Researcher: This site on the ribonuclease VapC from Alphaproteobacteria sets hydrophobic side chains among charged ones on a mostly helical surface. A binder has to cover the former without burying the latter unpaired. Ours is a nanobody, and numbering is sequential along each chain.

The target is: MVIDGSAIVAFLRGDAHAERIEALLDDSPACHISAVTMVECRALLLARFGEEMLREFEKLVERAGIIIRPFDRVQSALAFNAYRRFGRGCGHPAQLSLTDCAAYALARSLDVPLLYTGQDFALTDVEPALV

The starting binder is: EVQLVESGGGLVQAGGFLRLSCELRGSSFRFFSSAWFRQAPGKEREFVAGMGMFGGYTEFVKGRFTISRDNAKSTVYLQMSSLKPEDTAIYFCARWHTVLGLSREENYKYWGRGTQVTVSS

This is the structural model for those sequences.
């Protein structure tokens, strides 16, 4: 499965989904995160919560065995197509950001579910990991 | 069933020290933040110390108290030094996945039943 930043933040906040998220991290044969999602999470956590929280996030990625995937040419095309269909600037109610589209693109390129929380991705055709 | 079991409380003279322990039982989950709260008679429960899932994020109210974890990661400690009579309370451990707002008791799902600490003058 591919992990979106929304699931990371929900997990670190102790959201109602936290036990289900850990069960999926423990049970999935491979967990992936886009390099674009990594920079988004790092920047968000540093800016909002500081260096200690950033270190907790880095250790979570390591200890959960989450594989950081490069953002490549195929994903660039998939992300742009997702932005045209569901993007914030394109009038769709999902209102995906460009970084959301990178997580979407990785999930589609690997043909696996996306682990996310909230409503945005639910309005797209991506397969949810958290049901 | 998830259980948190506190131990190490008791009676101690002012200026003394104690180490409280909190053992996690009945969980296969690996990623818990941990906190200690205390409640004196007639007072509201208050935050003492908290630690993120991996020990890299900590919050403290009192500099005399240190939170730590063992290598097995099933037990969390509160090392209390320079104890004062006003430290007399029931001490509770709490755990949940949260590292945001470690001092907020509403952020913890699992709680121990508490251990009494009494500091005599």
């Amino acid at each position: 499965m591919v992990i979106d930043g929304s699931a990371i933040v929900a997990f670190l906040r102790g959201d109602a989904h936290a036990e289900r998220i850990e069960a999926l991290l423990d049970d999935s044969p491979a967990c992936h995160i886009s390099a674009v999602t990594m920079v988004e999470c790092r920047a968000l956590l540093l800016a909002r919560f500081g260096e200690e929280m950033l270190r907790e996030f880095e250790k979570l990625v390591e200890r959960a065995g989450i594989i950081i995937r490069p953002f490549d040419r195929v994903q660039s095309a998939l992300a742009f197509n997702a932005y045209r269909r569901f993007g914030r600037g394109c009038g769709h109610p999902a209102q995906l950001s460009l970084t959301d589209c990178a997580a979407y693109a990785l999930a589609r390129s690997l043909d696996v579910p996306l682990l996310y929380t909230g409503q945005d991705f639910a309005l797209t055709d991506v397969e949810p990991a958290l049901v | 069933e998830v259980q948190l079991v506190e131990s190490g409380g008791g009676l101690v003279q002012a200026g003394g020290f104690l180490r409280l322990s909190c053992e996690l039982r009945g969980s296969s989950f690996r990623f818990f933040s941990s906190a200690w709260f205390r409640q004196a008679p007639g007072k509201e429960r208050e935050f003492v110390a908290g630690m993120g899932m991996f020990g890299g994020y900590t919050e403290f109210v009192k500099g005399r108290f240190t939170i730590s974890r063992d290598n097995a990661k099933s037990t969390v400690y509160l090392q209390m030094s320079s104890l004062k009579p006003e430290d007399t309370a029931i001490y509770f451990c709490a755990r949940w996945h949260t590292v945001l707002g470690l001092s907020r008791e509403e952020n913890y799902k699992y709680w121990g039943r508490g251990t009494q600490v009494t500091v005599s003058s």

Modeller: The structures and the direction of each binding change are computed, and no measurement confirms them.

Researcher: In CDR3, binder His97 touches target Phe11, Ala18 and Glu19 and hydrogen-bonds to Glu22, while binder Thr98 bonds to target Arg13's backbone. Say we introduce H97Y and T98I. Gain, loss, or no real change?

Modeller: A large predicted gain, making this the best design so far. Tyr97 keeps histidine's contacts, adding packing against Glu22 and a backbone hydrogen bond with target Gly14. Ile98 has no steady partner, and backbone bonds from binder Gly56 and Val99 disappear. The larger ring may fill the site better, but neither substitution is tested alone.

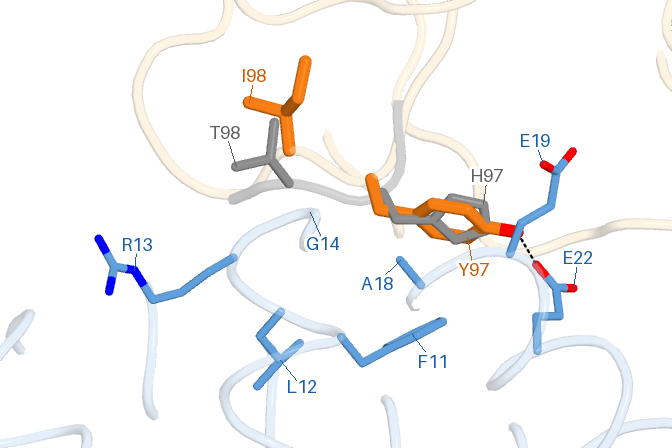
H97Y and T98I near target Phe11, Arg13 and Glu22, with old side chains gray, new ones orange and target residues blue. Each close-up shows one of several predicted models, with close polar atoms joined by dashes; some don't hold up in repeat predictions, and the text doesn't count them.

Researcher: Building on that, tighter or looser after M53W and K109D? Binder Met53 touches target Phe11 and Leu12, and Lys109 forms a salt bridge with target Glu19.

Modeller: Much looser in the prediction, with no reliable placement. Tryptophan may be too bulky, or aspartate may repel Glu19.

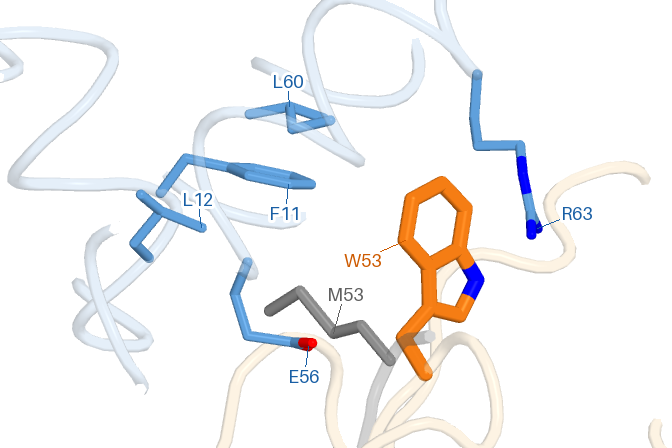
M53W laid onto the earlier pose, near target Phe11 and Leu12.

Researcher: Binder Gly56 grazes target Glu52, and Tyr97 lies against target Phe11, Ala18, Glu19 and Glu22. Is G56L with Y97V affinity-enhancing, affinity-reducing, or neutral?

Modeller: Strongly affinity-reducing, as modelled, and the pose is uncertain. Valine may leave the ring's space empty, though leucine could also contribute.

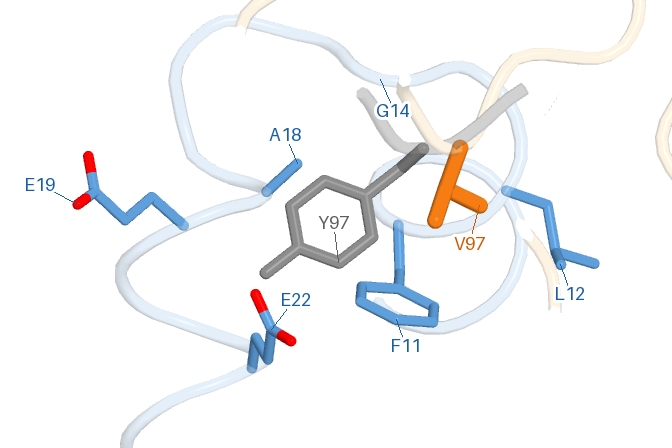
Y97V near target Phe11, Glu19 and Glu22.

Researcher: In CDR3, Val99 touches target Leu12, Met53 and Glu56. Does V99L sacrifice binding strength?

Modeller: Yes, predicted strength falls. Leucine reaches the same residues, but the binder's own Met53 loses target Phe11. The longer side chain perhaps disturbs neighboring packing.

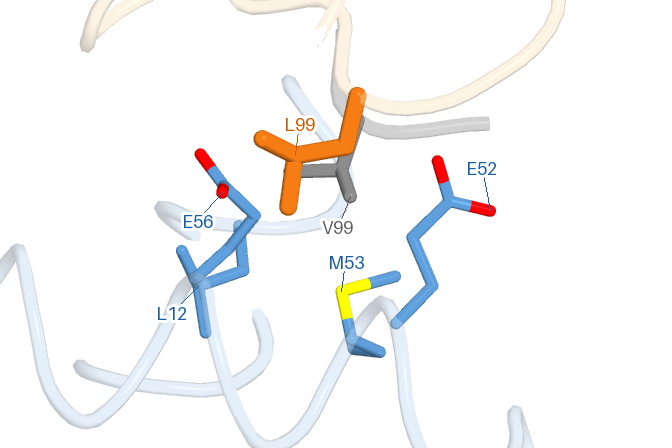
V99L beside target Leu12, Met53 and Glu56.

Researcher: Phe29 in CDR1 covers target Glu19, Glu22 and Ala23. Phe54 in CDR2 rests against target Glu56, Lys59, Leu60 and Arg63. Do F29V and F54R undermine the best design so far?

Modeller: Yes, severely in the prediction, which finds no dependable pose. Both remove aromatic surface, and arginine may also repel Lys59 and Arg63.

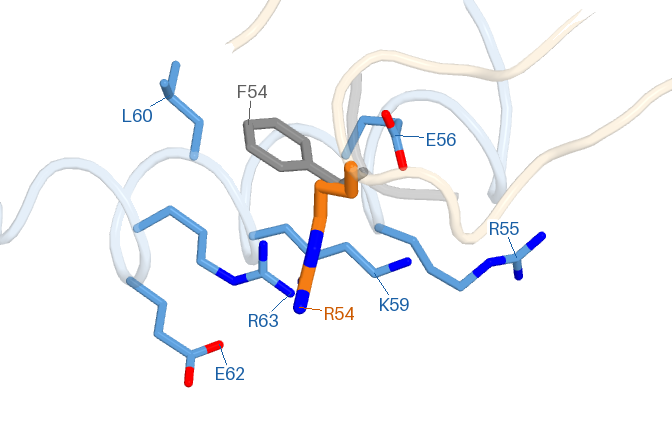
F54R laid onto the earlier pose, near target Lys59, Leu60 and Arg63.

Researcher: Phe31 in CDR1 contacts target Phe11, Glu22, Leu60, Arg63 and Ala64. Trp96 in CDR3 touches target Glu19 and hydrogen-bonds to Gly14's backbone. Do F31L and W96Y reduce affinity?

Modeller: Yes, predicted affinity drops sharply, and the new contacts are uncertain. Leucine may underfill the hydrophobic patch, or tyrosine may miss tryptophan's hydrogen bond.

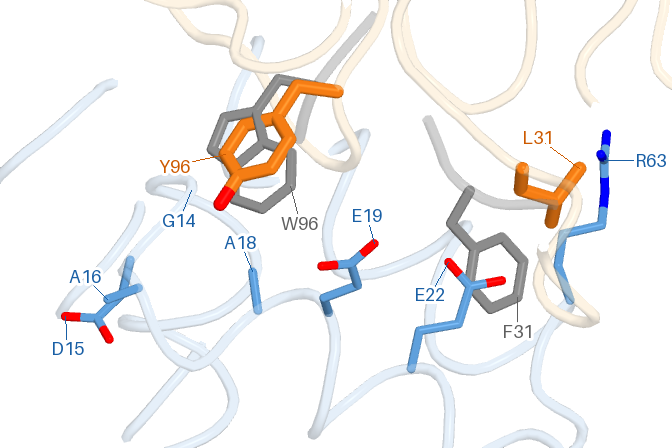
F31L and W96Y laid onto the earlier pose, near target Gly14, Glu19 and Glu22.

Researcher: Binder Phe31 also bonds to target Glu22 through its backbone. Say we introduce F31R alone. Gain, loss, or no real change?

Modeller: A large computed loss. Arginine forms salt bridges with target Glu22 and Asp26, but the ring's packing is gone and the binder shifts. Those charge pairs apparently cannot replace hydrophobic contact.

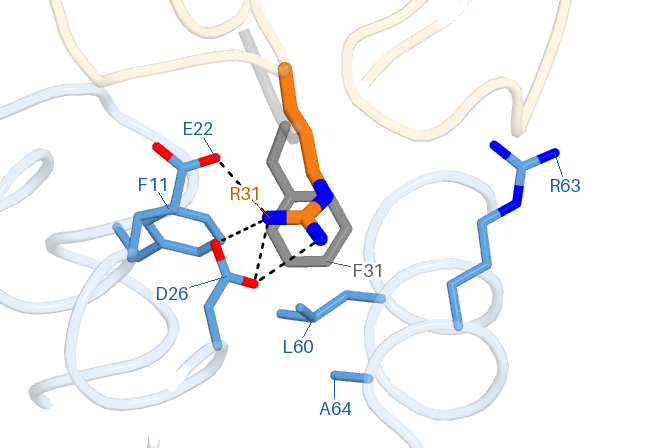
F31R near target Phe11, Glu22 and Asp26.

Researcher: Tighter or looser after F29T, replacing the binder's ring over target Glu19, Glu22 and Ala23?

Modeller: Far looser, as predicted. Threonine hydrogen-bonds to Glu22, while binder Phe31 loses its backbone bond to that residue and its contact with target Arg63. The Phe29 ring probably helps seat CDR1 as well as covering the helix.

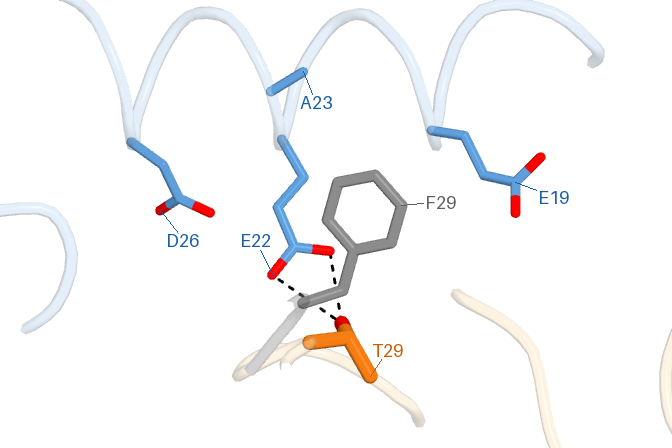
F29T beside target Glu19, Glu22 and Ala23.

Researcher: Binder Ser28 only brushes target Asp26, while Phe31 occupies the patch around target Phe11. How would you classify S28K with F31H?

Modeller: Strongly affinity-reducing in the prediction, without a trustworthy pose. Histidine may be too polar for that patch, but lysine's effect cannot be separated out.

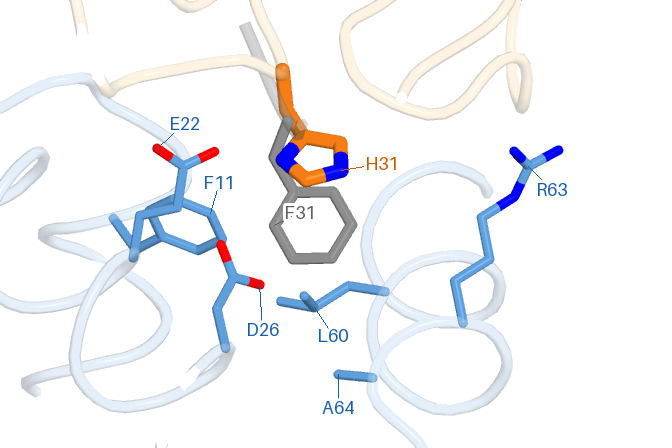
F31H near target Phe11, Leu60 and Ala64.

Researcher: Leu100 in CDR3 touches target Phe49 and Met53. Does L100F sacrifice strength?

Modeller: Yes, modelled strength declines. Phenylalanine keeps both partners and adds target Glu52, so the contacts do not explain the loss.

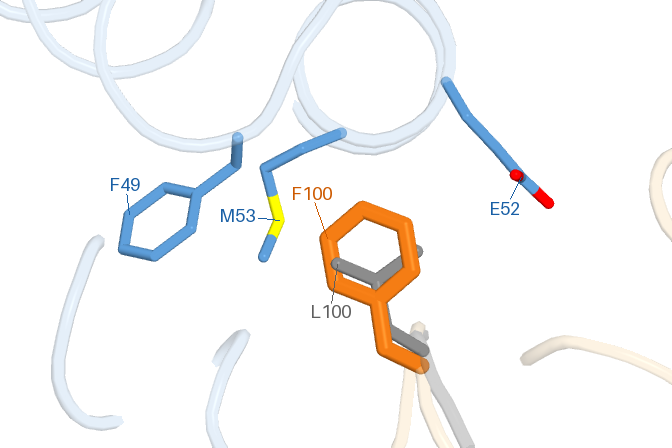
L100F beside target Phe49, Glu52 and Met53.

Researcher: Binder Phe54 lies along target Glu56, Lys59, Leu60 and Arg63. Does F54D undermine the best design so far?

Modeller: Yes, predicted binding suffers greatly, and no convincing pose emerges. Despite the positive charges nearby, this position seems to need a ring against Leu60 and the hydrocarbon stems of the charged residues.

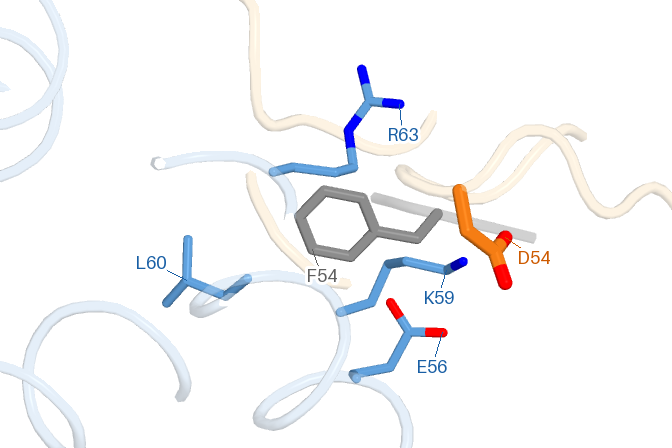
F54D near target Glu56, Lys59, Leu60 and Arg63.

Researcher: Tyr110 in CDR3 touches target Glu19 and hydrogen-bonds to it. Does Y110H reduce affinity?

Modeller: No, predicted affinity seems steady. Histidine only skims Glu19 and some contacts rearrange elsewhere, suggesting that tyrosine's hydrogen bond is dispensable. The substitution is not carried forward.

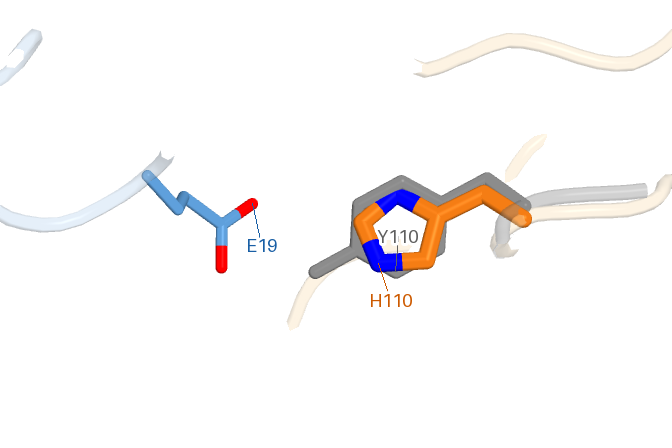
Y110H beside target Glu19.

Researcher: Say F31Y adds a hydroxyl to the binder's ring among target Phe11, Glu22, Leu60, Arg63 and Ala64. Gain, loss, or no real change?

Modeller: A predicted loss, though milder than with arginine. Tyrosine keeps Phe11, Glu22 and Leu60 but loses Arg63 and Ala64, and binder Arg30 no longer bonds to Arg63's backbone. The hydroxyl probably fits poorly in this snug, largely nonpolar space.

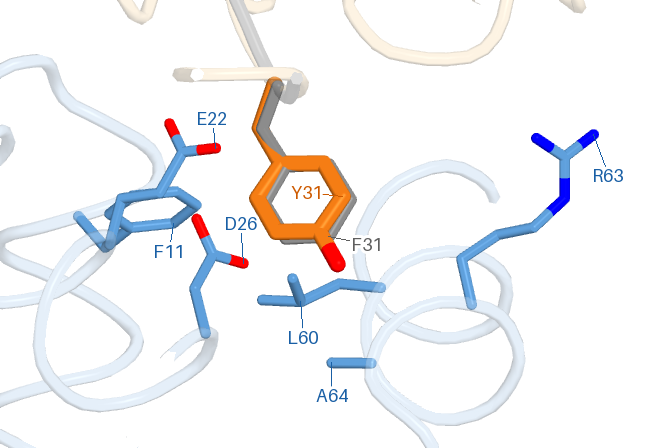
F31Y near target Phe11, Arg63 and Ala64.

Researcher: Binder Phe29 and Phe31 both touch target Glu22, reaching Ala23 and Phe11 respectively. Tighter or looser after F29K with F31N?

Modeller: Much looser by prediction, with the placement unresolved. Lysine could pair with nearby acids, but losing both rings likely costs more.

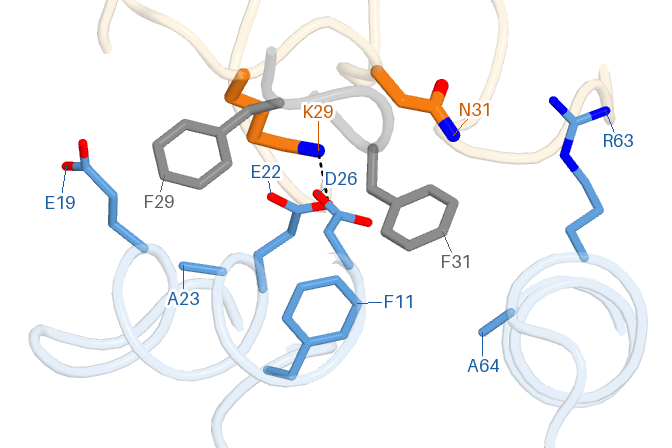
F29K and F31N near target Phe11, Glu22 and Ala23.

Researcher: Gly56 in CDR2 makes only glancing contact with target Glu52. Is G56D affinity-enhancing, affinity-reducing, or neutral?

Modeller: Affinity-enhancing, as modelled, and it joins H97Y and T98I in the best design so far. Aspartate rests against target Lys59 and forms salt bridges with it and Arg63. These apparently outweigh the like charge of nearby target Glu56 and binder Phe31's lost contact with target Leu60. Unlike F54D, this adds a charge without giving up a ring.

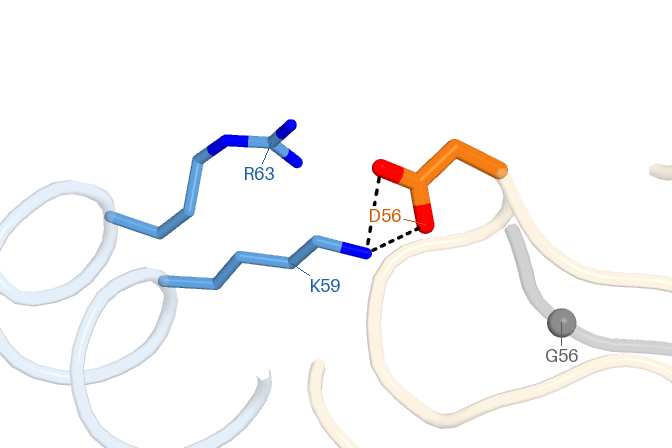
G56D near target Lys59 and Arg63, with the old binder laid onto the new pose.

Researcher: In that design, binder Phe54 still spans target Glu56, Lys59, Leu60 and Arg63, and Tyr97 still meets target Phe11 and Glu22. Do F54Y and Y97Q undermine it?

Modeller: Yes, heavily in the prediction, leaving no credible pose. Glutamine may not replace the ring's packing, or the new hydroxyl may be poorly accommodated.

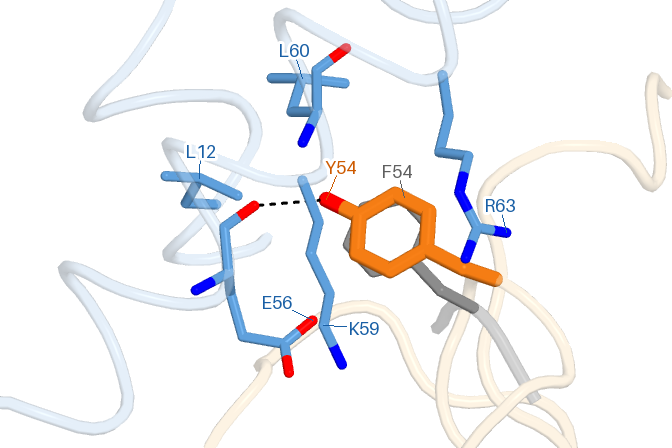
F54Y near target Lys59, Leu60 and Arg63.

Researcher: Binder Phe31 and Tyr97 both contact target Phe11 and Glu22. Do F31Y and Y97A reduce affinity?

Modeller: Yes, computed affinity falls steeply, and the geometry is uncertain. F31Y alone is less damaging in the earlier design, so removing the Tyr97 ring probably adds to the harm.

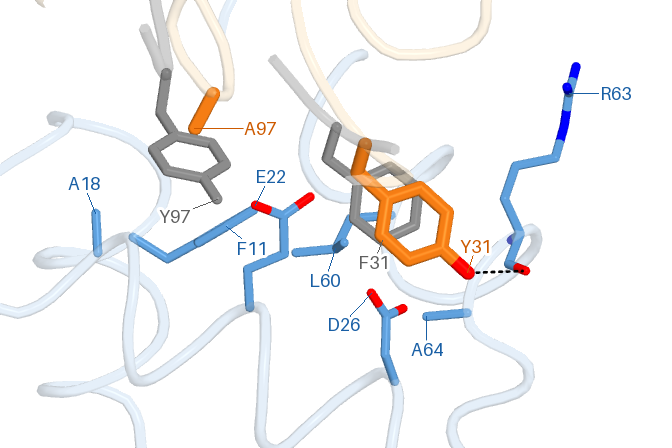
F31Y and Y97A near target Phe11, Ala18 and Glu22.

Researcher: Binder Tyr110 still leans on target Glu19 and hydrogen-bonds to it. Does Y110S sacrifice strength?

Modeller: Yes, a great deal of predicted strength. Serine has no stable target contact. Although some contacts appear elsewhere, binder Phe29 leaves target Glu19 and Ala23, and binder Arg30 loses its backbone bond to target Glu22. Since histidine is tolerated, a ring here may brace the wider interface.

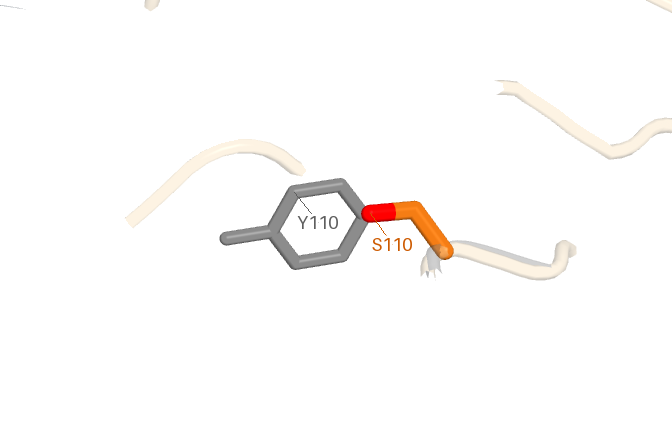
Y110S with the old binder laid onto the new pose and no target residue close enough to draw.

Researcher: Which design is best overall?

Modeller: The one carrying G56D, H97Y and T98I, which has a confidently modelled interface and is predicted to bind far better than the start.

Its sequence is: EVQLVESGGGLVQAGGFLRLSCELRGSSFRFFSSAWFRQAPGKEREFVAGMGMFGDYTEFVKGRFTISRDNAKSTVYLQMSSLKPEDTAIYFCARWYIVLGLSREENYKYWGRGTQVTVSS

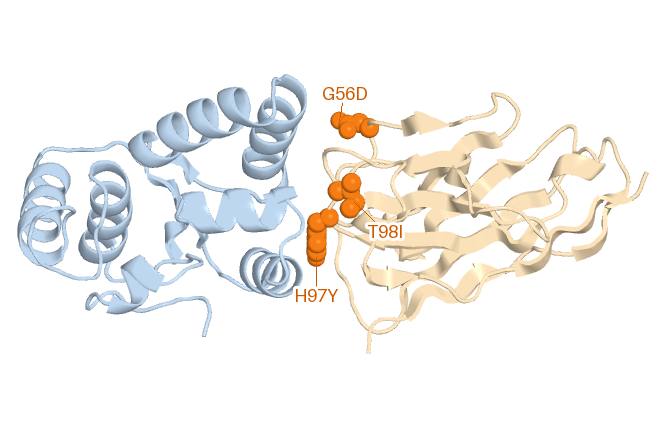
The final complex, with the target pale blue, the binder pale orange and the G56D, H97Y and T98I side chains as orange spheres.

Researcher: What does this target want from a binder?

Modeller: The predictions favor aromatic rings from all three binder loops: Phe29 over target Glu19 and Ala23, Phe31 and Tyr97 around target Phe11 and Glu22, and Phe54 against target Leu60 and its charged neighbors. The case for Tyr97 rests on paired substitutions. Binder position 110 also seems to need a ring, either tyrosine or histidine, while Val99 and Leu100 fare better than their larger replacements.

Around that core, the predictions favor complementary charge, most clearly binder Asp56 facing target Lys59 and Arg63. Binder Arg30 and Lys109 also keep their salt bridges to target Asp26 and Glu19. The predictions argue against adding a hydroxyl to Phe31 and, above all, against trading a well-seated ring for a small polar or charged side chain, even one that gains a hydrogen bond or salt bridge.